Antibody substitutions against an Acinetobacter Nudix hydrolase domain-containing protein

The target was a Nudix hydrolase domain-containing protein from Acinetobacter: MSKQFQRDFGVYCCPHIFHKEKPVLVVVRDEDCDWQFLCGNDTDDECHYVGVGHLLDRDTSLEALVNLEKNTGAERDDIEQVWKYFDLA

The starting antibody Fv, with heavy (HC) and light (LC) chains each numbered sequentially, was: VH: QVQLVQSGAEVKKPGSSVKVSCKASGGAFRYSVFSWVRQAPGQGLEYLGWIKVRYGTTKYNEKFKGRVTITADKSTSTAYMELSSLRSEDTAVYYCARHFGLLGNDAGLAYWGQGTMVTVSS VL: DVVMTQSPLSLPVTLGQPASISCRSSQSLLDKFGTTLLYWFQQRPGQSPRRLIFKASNLDSGVPDRFSGSGSGTDFTLKISRVEAEDVGVYYCMQSVDYEPTFGQGTKLEIK

A model of the two together, with the target as the first chain:
Amino acid sequence: MSKQFQRDFGVYCCPHIFHKEKPVLVVVRDEDCDWQFLCGNDTDDECHYVGVGHLLDRDTSLEALVNLEKNTGAERDDIEQVWKYFDLA
Amino acid sequence: QVQLVQSGAEVKKPGSSVKVSCKASGGAFRYSVFSWVRQAPGQGLEYLGWIKVRYGTTKYNEKFKGRVTITADKSTSTAYMELSSLRSEDTAVYYCARHFGLLGNDAGLAYWGQGTMVTVSS
Amino acid sequence: DVVMTQSPLSLPVTLGQPASISCRSSQSLLDKFGTTLLYWFQQRPGQSPRRLIFKASNLDSGVPDRFSGSGSGTDFTLKISRVEAEDVGVYYCMQSVDYEPTFGQGTKLEIK
Repeated sequence: MSKQFQRDFGVYCCPHIFHKEKPVLVVVRDEDCDWQFLCGNDTDDECHYVGVGHLLDRDTSLEALVNLEKNTGAERDDIEQVWKYFDLA
Repeated sequence: QVQLVQSGAEVKKPGSSVKVSCKASGGAFRYSVFSWVRQAPGQGLEYLGWIKVRYGTTKYNEKFKGRVTITADKSTSTAYMELSSLRSEDTAVYYCARHFGLLGNDAGLAYWGQGTMVTVSS
Repeated sequence: DVVMTQSPLSLPVTLGQPASISCRSSQSLLDKFGTTLLYWFQQRPGQSPRRLIFKASNLDSGVPDRFSGSGSGTDFTLKISRVEAEDVGVYYCMQSVDYEPTFGQGTKLEIK
């Protein structure tokens, strides 16, 4: 069965992504099963919790990550690159 | 699987420094947060601080500010904690702990090293 | 600093009977996203701590389901439905609000 993100499914994102300043370049699904969407740059500001649909509206390539397993991640150097998958834990 | 192997026991004199290592295997070192926790003999757990490896950012328990330094070396997949100006009260087992992910304000402490005994005596 | 207070500090339990450990925080552990930043650890004699429960009620992988966590706000409970010999050790609650984790004093569980 083909898996898709539900639009209102909650994920964490960094403030640079929330404020549309940077693209999503890293996604991890951590040991607590939380989804973290990151630009890869450091920040002192607090993260945001949003419906994933808001991120997908800006970048449909994120849908490819729907089957990301717990304790795994995906990263890319820019939005034109393919995802490189890795074990987080 | 995630494994944390710490350096061996140390016996130190008051006023000196100790640097404990925590070699990590398994998982993505650059997306790790390492925390350091100590336990004096017969006592409870006391948090020292953390480092977010990817960013190099740290935060320390104010009780230890100025005496504790936490670093990480991506090339060797090793985190370090250095405690200076040692006192007899610093005698404890020092643990490293690890969790993954760079967002949020939580110290998850999901994986623990075996501990390193540091004894400070004159 | 957020102060974490455990009770009891010593808990002798008959093998096979339930056990309950209380943890109280000096302030709410609920973050702005509705997540409760409370964790439970077990330290068996001579061993490193092991995480049992994350975010108040979620059981870590490999932890027996006889362990459960509950509570919200400032009052939290770890329960063991049937104590086994391997459960002997010290149990710690920990909060992680404000990037400065603090631990409770520990509860020593013993078989009587």

All structures and binding effects here came from model predictions, and experiments might show something different.

The first trial was HC Tyr31→Phe/Thr57→Val/Phe100→Leu. HC Tyr31 had touched target Val26, Phe86 and Leu88 and hydrogen-bonded to Glu75, HC Thr57 had grazed target Asp42, and HC Phe100 had rested against target Leu88 and Ala89. The variant ranked far below the start and could not be placed reliably on the target. Losing the tyrosine hydroxyl may have mattered, but the substitutions could not be judged separately.

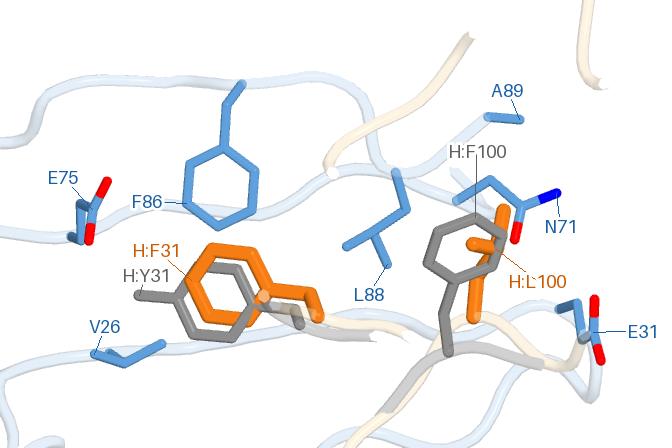
HC Tyr31→Phe/Phe100→Leu near target Glu75, Phe86 and Leu88, with old side chains gray, new ones orange and target residues blue. Here and below, any dashes link polar atoms that lie close in one sampled model; the text goes by what most predictions agree on, which may be fewer bonds.

Next came HC Ala28→Arg/Tyr55→Gln/Phe100→Val. On the target, the alanine had touched Phe86 and Leu88, the tyrosine Gly40 through Asp42, and the phenylalanine Leu88 and Ala89. The combination was predicted to be neutral, so the start remained the incumbent. HC Arg28 formed a salt bridge with target Glu75, HC Gln55 hydrogen-bonded to target Asp45, and HC Val100 met target Asp30, Glu31 and Leu88. These gains perhaps only offset the contacts surrendered.

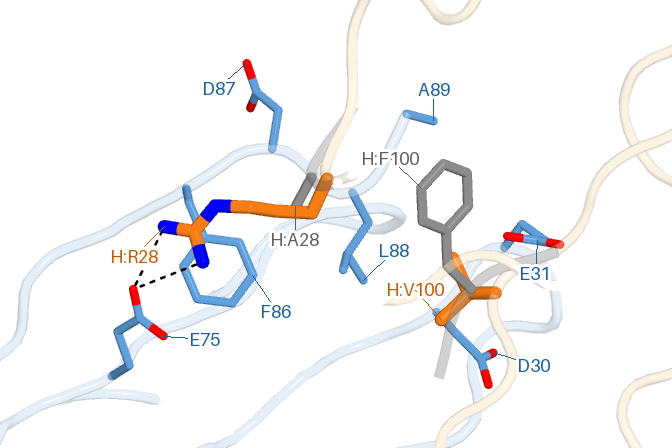
HC Ala28→Arg/Phe100→Val near target Glu31, Glu75, Phe86 and Leu88.

HC His99→Asn changed a residue in the CDR-H3 loop that had only brushed target Glu31. It came out far ahead in the prediction and became the incumbent. The asparagine made no lasting target contact, but HC Lys52 and Arg54 gained salt bridges to target Asp44 and Asp42, respectively. The benefit was probably indirect, arising from how the loops settled.

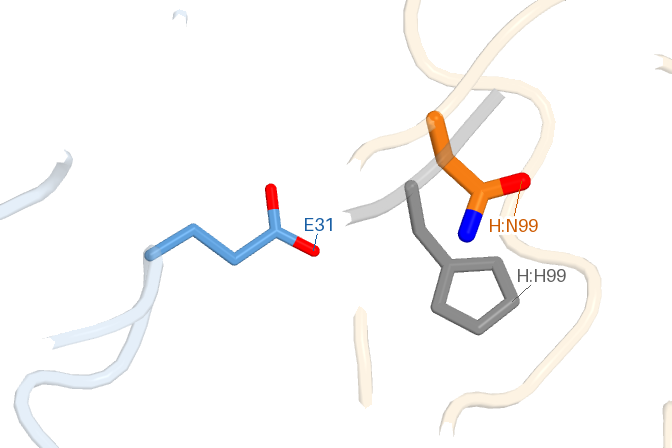
HC His99→Asn beside target Glu31.

In CDR-H2, HC Arg54→Ser replaced the arginine now paired with target Asp42. This variant scored below the incumbent. Serine hardly reached Asp42, and neighboring hydrogen bonds to that acidic target loop disappeared, suggesting that arginine's length and charge helped hold it.

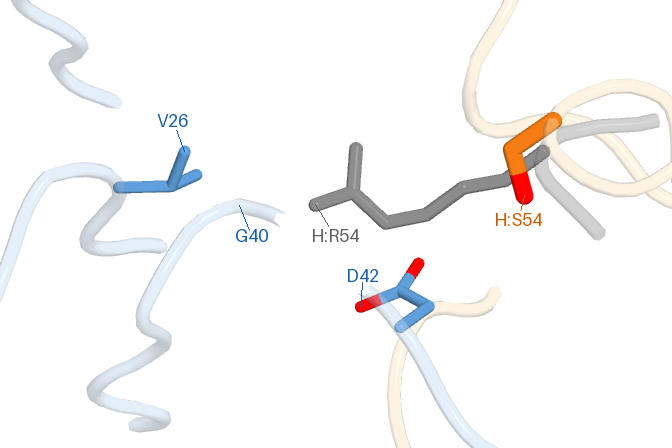
HC Arg54→Ser near target Gly40 and Asp42.

HC Arg54→Leu exchanged the same partner of target Asp42 for a hydrophobic residue. The modelled interface deteriorated sharply. The antibody shifted, leucine merely skimmed target Leu38, Gly40 and Asp42, and HC Lys52 lost its salt bridge too. Weaker electrostatic anchoring was a likely cause.

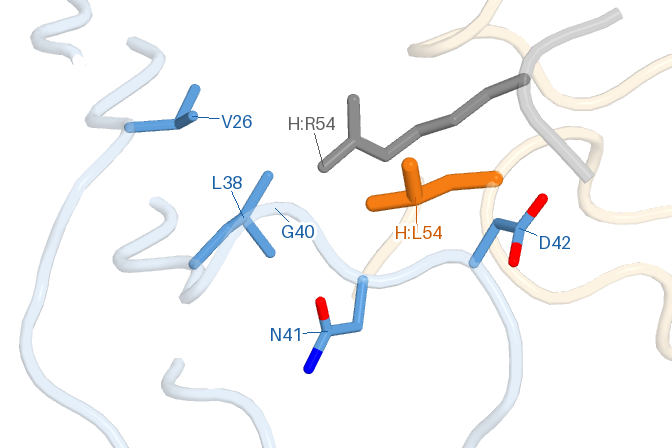
HC Arg54→Leu near target Leu38, Gly40 and Asp42.

HC Leu102→Asp altered a CDR-H3 residue that had lain against target Val28 and Leu38. It was predicted to be strongly deleterious, and no dependable binding arrangement emerged. A carboxylate would presumably pay heavily for shedding water against these nonpolar strand residues.

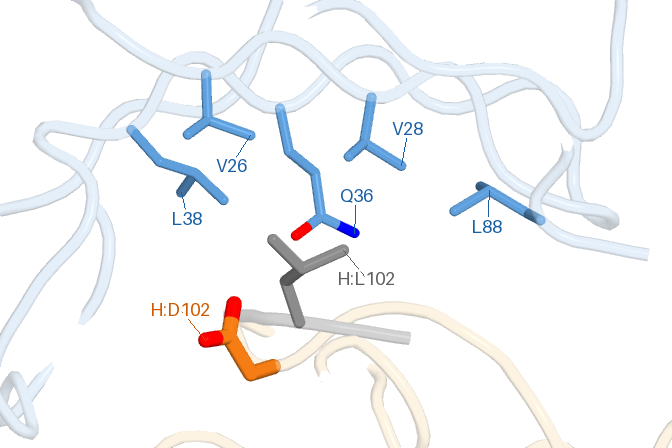
HC Leu102→Asp near target Val28, Gln36 and Leu38.

HC Lys52→Gly removed the CDR-H2 side chain that formed a salt bridge with target Asp44. The design ranked far lower, and its position on the target was uncertain. Both the missing charge and glycine's flexibility could have contributed.

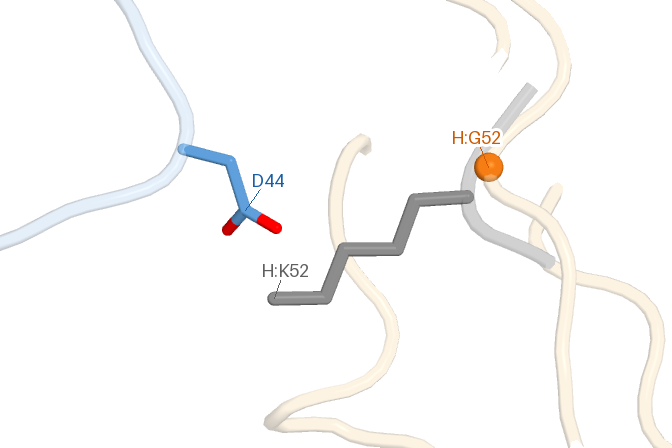
HC Lys52→Gly near target Asp44, with the variant overlaid on the earlier pose.

HC Tyr55→Thr shortened a CDR-H2 residue that had hydrogen-bonded to target Asp42 and lain along Asp42, Thr43 and Asp44. It scored level with the incumbent and was not kept. Threonine made only faint contact, while HC Lys52 switched its salt bridge to target Asp45, so the acidic loop seemed to offer compensating partners.

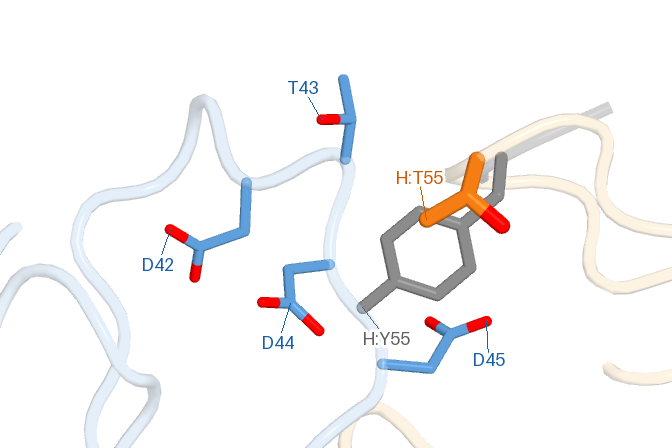
HC Tyr55→Thr beside target Asp42 through Asp45.

HC Lys52→Arg offered target Asp44 a different positive partner. The variant came out behind in the prediction. Arginine held no consistent target contact, implying that this position depended on lysine's shape as well as its charge.

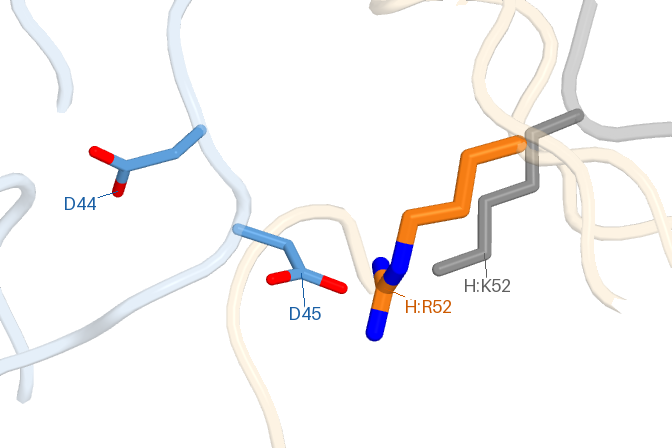
HC Lys52→Arg near target Asp44 and Asp45.

The next trial combined HC Arg54→Leu/Asn99→Ser/Gly108→Arg. The old arginine had paired with target Asp42, while neither CDR-H3 residue had kept a target contact. The modelled interface improved, making this the incumbent. In a shifted pose, HC Arg108 formed salt bridges with target Asp30, Glu31, Asp32 and Asp34, while HC Leu54 and Ser99 only grazed the target. Engaging this acidic cluster plausibly outweighed the leucine substitution, which had been deleterious alone, although the trial did not isolate the source of the gain.

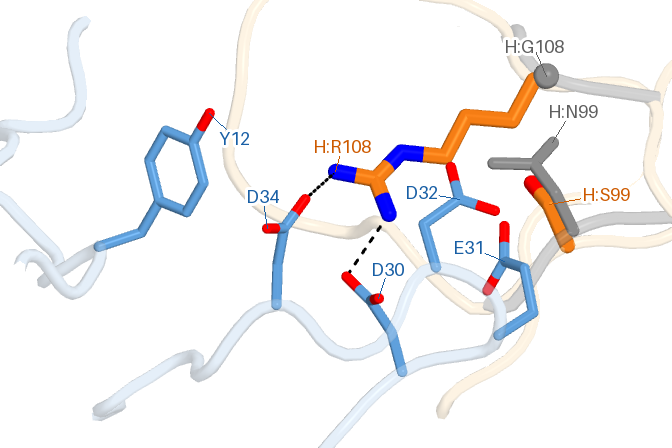
HC Asn99→Ser/Gly108→Arg near target Asp30, Glu31, Asp32 and Asp34, with the old binder overlaid on the new pose.

HC Leu103→Phe enlarged a CDR-H3 residue nestled among target Tyr12, Cys13, Cys14, Gln36, Leu38 and Cys47. It ranked lower. The ring retained those neighbors and added target Asp45, so contacts alone did not explain the decline; its flat, rigid shape may have fitted less comfortably.

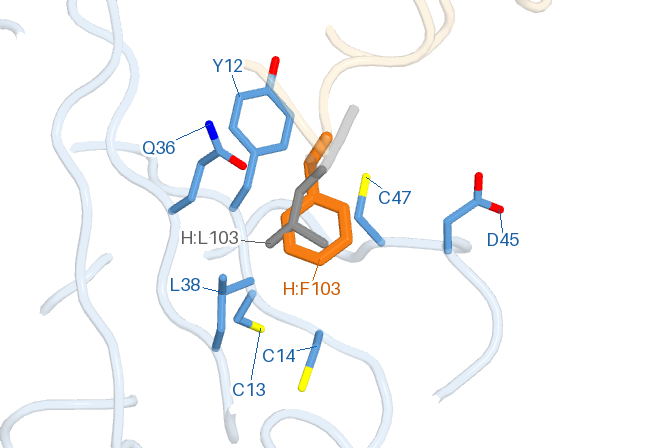
HC Leu103→Phe among target Tyr12, Cys14, Gln36, Leu38 and Cys47.

LC Lys55→Glu reversed a CDR-L2 charge that had paired with target Asp34. The result scored far below the incumbent. Glutamate sat close to target Asp32 and Asp34, probably turning attraction into repulsion.

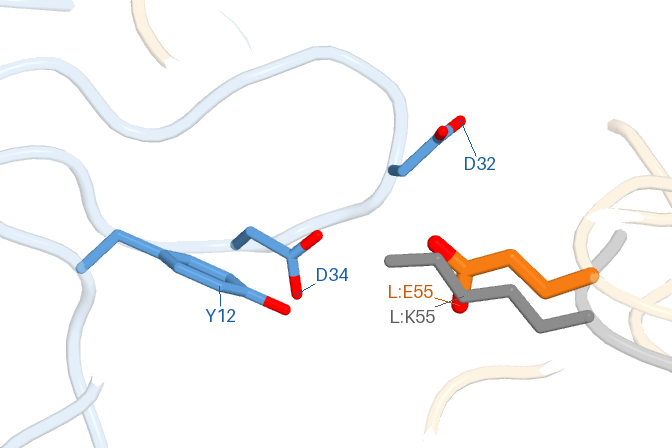
LC Lys55→Glu near target Asp32 and Asp34.

HC Tyr31→Leu/Phe100→Arg/Gly101→Val changed both aromatics touching target Leu88, along with a glycine lying lightly against target Asp30, Glu31 and Gln36. The set was predicted to be highly deleterious and yielded no trustworthy complex. Lost aromatic packing or crowding at the glycine might have been responsible, but no single substitution could be blamed.

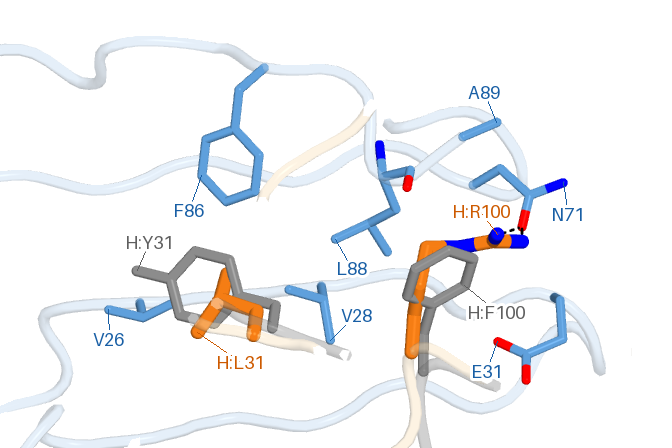
HC Tyr31→Leu/Phe100→Arg near target Val26, Glu31, Phe86 and Leu88.

In CDR-L1, LC Phe33→Met replaced a ring resting on target Tyr12, Cys47, His48 and Tyr49. The ranking was essentially unchanged, and the incumbent stayed. Methionine kept these contacts except His48, suggesting that a flexible hydrophobic chain could cover the patch adequately.

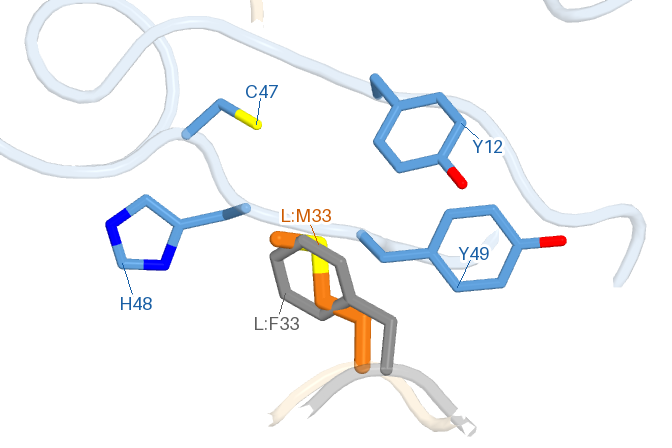
LC Phe33→Met against target Tyr12, Cys47, His48 and Tyr49.

LC Asp98→Gln neutralized a CDR-L3 residue with no persistent target contact. It ranked higher and was carried forward. Glutamine did not engage the target either, so contacts offered no explanation. One possibility was reduced long-range repulsion from the acidic target.

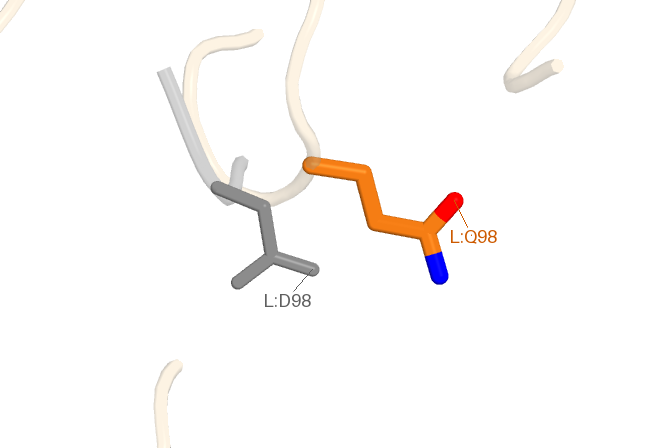
LC Asp98→Gln, with no target residue near enough to draw.

HC Leu103→Tyr returned to the leucine enclosed by target Tyr12, Gln36, Leu38 and the nearby cysteines. The variant came out far behind in the prediction. Tyrosine preserved the backbone hydrogen bond to target Gln36 but no longer packed against that residue. Its bulk and polar hydroxyl probably suited this site poorly.

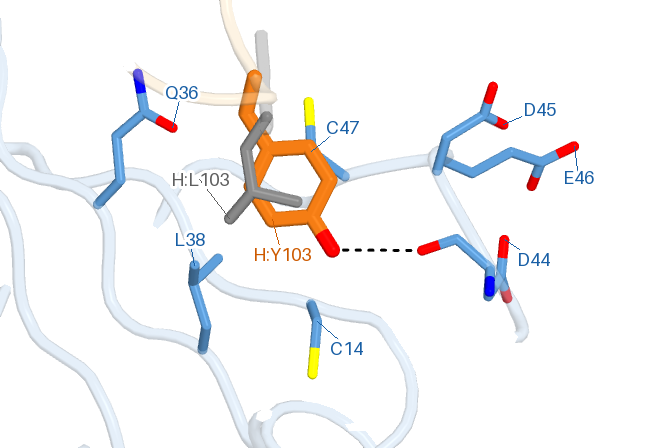
HC Leu103→Tyr near target Cys14, Gln36, Leu38 and Cys47.

HC Leu103→Thr put a smaller, polar residue among the same neighbors. The modelled interface deteriorated greatly. Threonine still reached target Tyr12 and Gln36 but lost Cys13, Cys14, Leu38 and Cys47. Together with the aromatic variants, this pointed to a site matched to leucine's size and hydrophobicity.

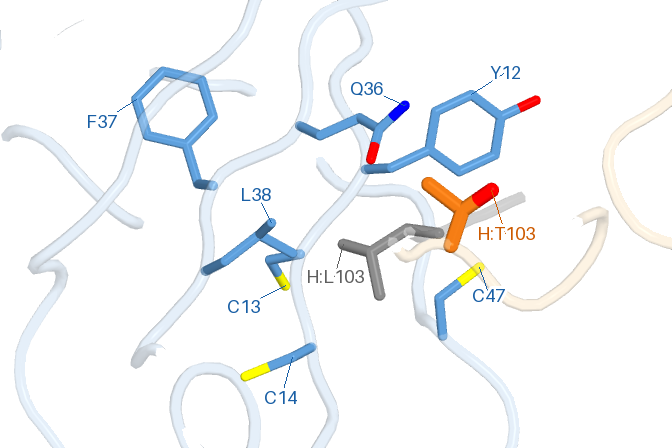
HC Leu103→Thr near target Tyr12, Cys14, Gln36 and Leu38.

HC Arg108→Tyr replaced the side chain that formed salt bridges with target Glu31 and Asp32 in the incumbent. It ranked much lower. Tyrosine found no stable partner, supporting the inference that positive charge here mattered to the interface.

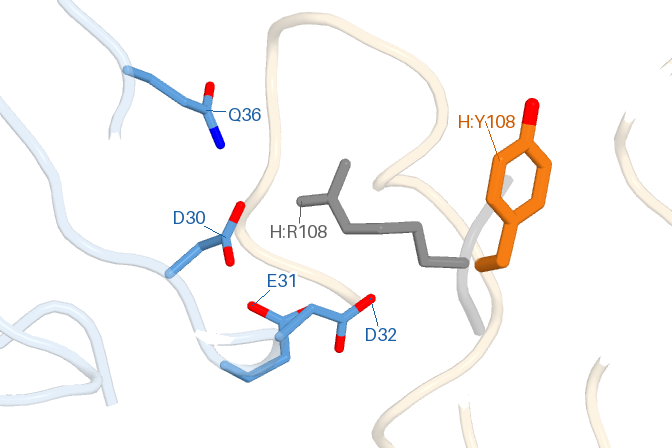
HC Arg108→Tyr near target Asp30, Glu31 and Asp32.

The best design overall carried HC Arg54→Leu/His99→Ser/Gly108→Arg and LC Asp98→Gln. It ranked far above the start, with a confidently modelled interface, and its sequence was: VH: QVQLVQSGAEVKKPGSSVKVSCKASGGAFRYSVFSWVRQAPGQGLEYLGWIKVLYGTTKYNEKFKGRVTITADKSTSTAYMELSSLRSEDTAVYYCARSFGLLGNDARLAYWGQGTMVTVSS VL: DVVMTQSPLSLPVTLGQPASISCRSSQSLLDKFGTTLLYWFQQRPGQSPRRLIFKASNLDSGVPDRFSGSGSGTDFTLKISRVEAEDVGVYYCMQSVQYEPTFGQGTKLEIK

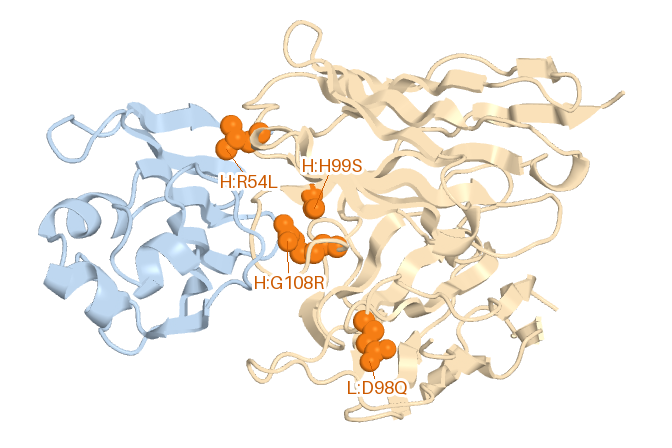
The final complex, with the target pale blue, the binder pale orange and side chains differing from the start as orange spheres.

Overall, the predictions favored positive charge facing target Glu31, Asp32 and Asp34, supplied by HC Arg108, LC Lys55 and the untested LC Arg51. They also favored leucine at HC 103, between target Tyr12 and Leu38, and a nonpolar residue at HC 102. HC Tyr31 and Phe100 covered the patch around target Leu88, though they were varied only in combinations, one of which tolerated valine at HC 100. Either phenylalanine or methionine served at LC 33.

In the earlier pose, the target loop around Asp42 and Asp44 preferred HC Lys52 and Arg54, but the arginine was dispensable in the combination that included HC Arg108. Positions with little direct contact mattered too, with asparagine favored over histidine at HC 99 and glutamine over aspartate at LC 98. The predictions argued against acidic residues facing the acidic cluster or the nonpolar strands, against aromatic or small polar residues at HC 103, and against giving up a salt bridge without a compensating interaction.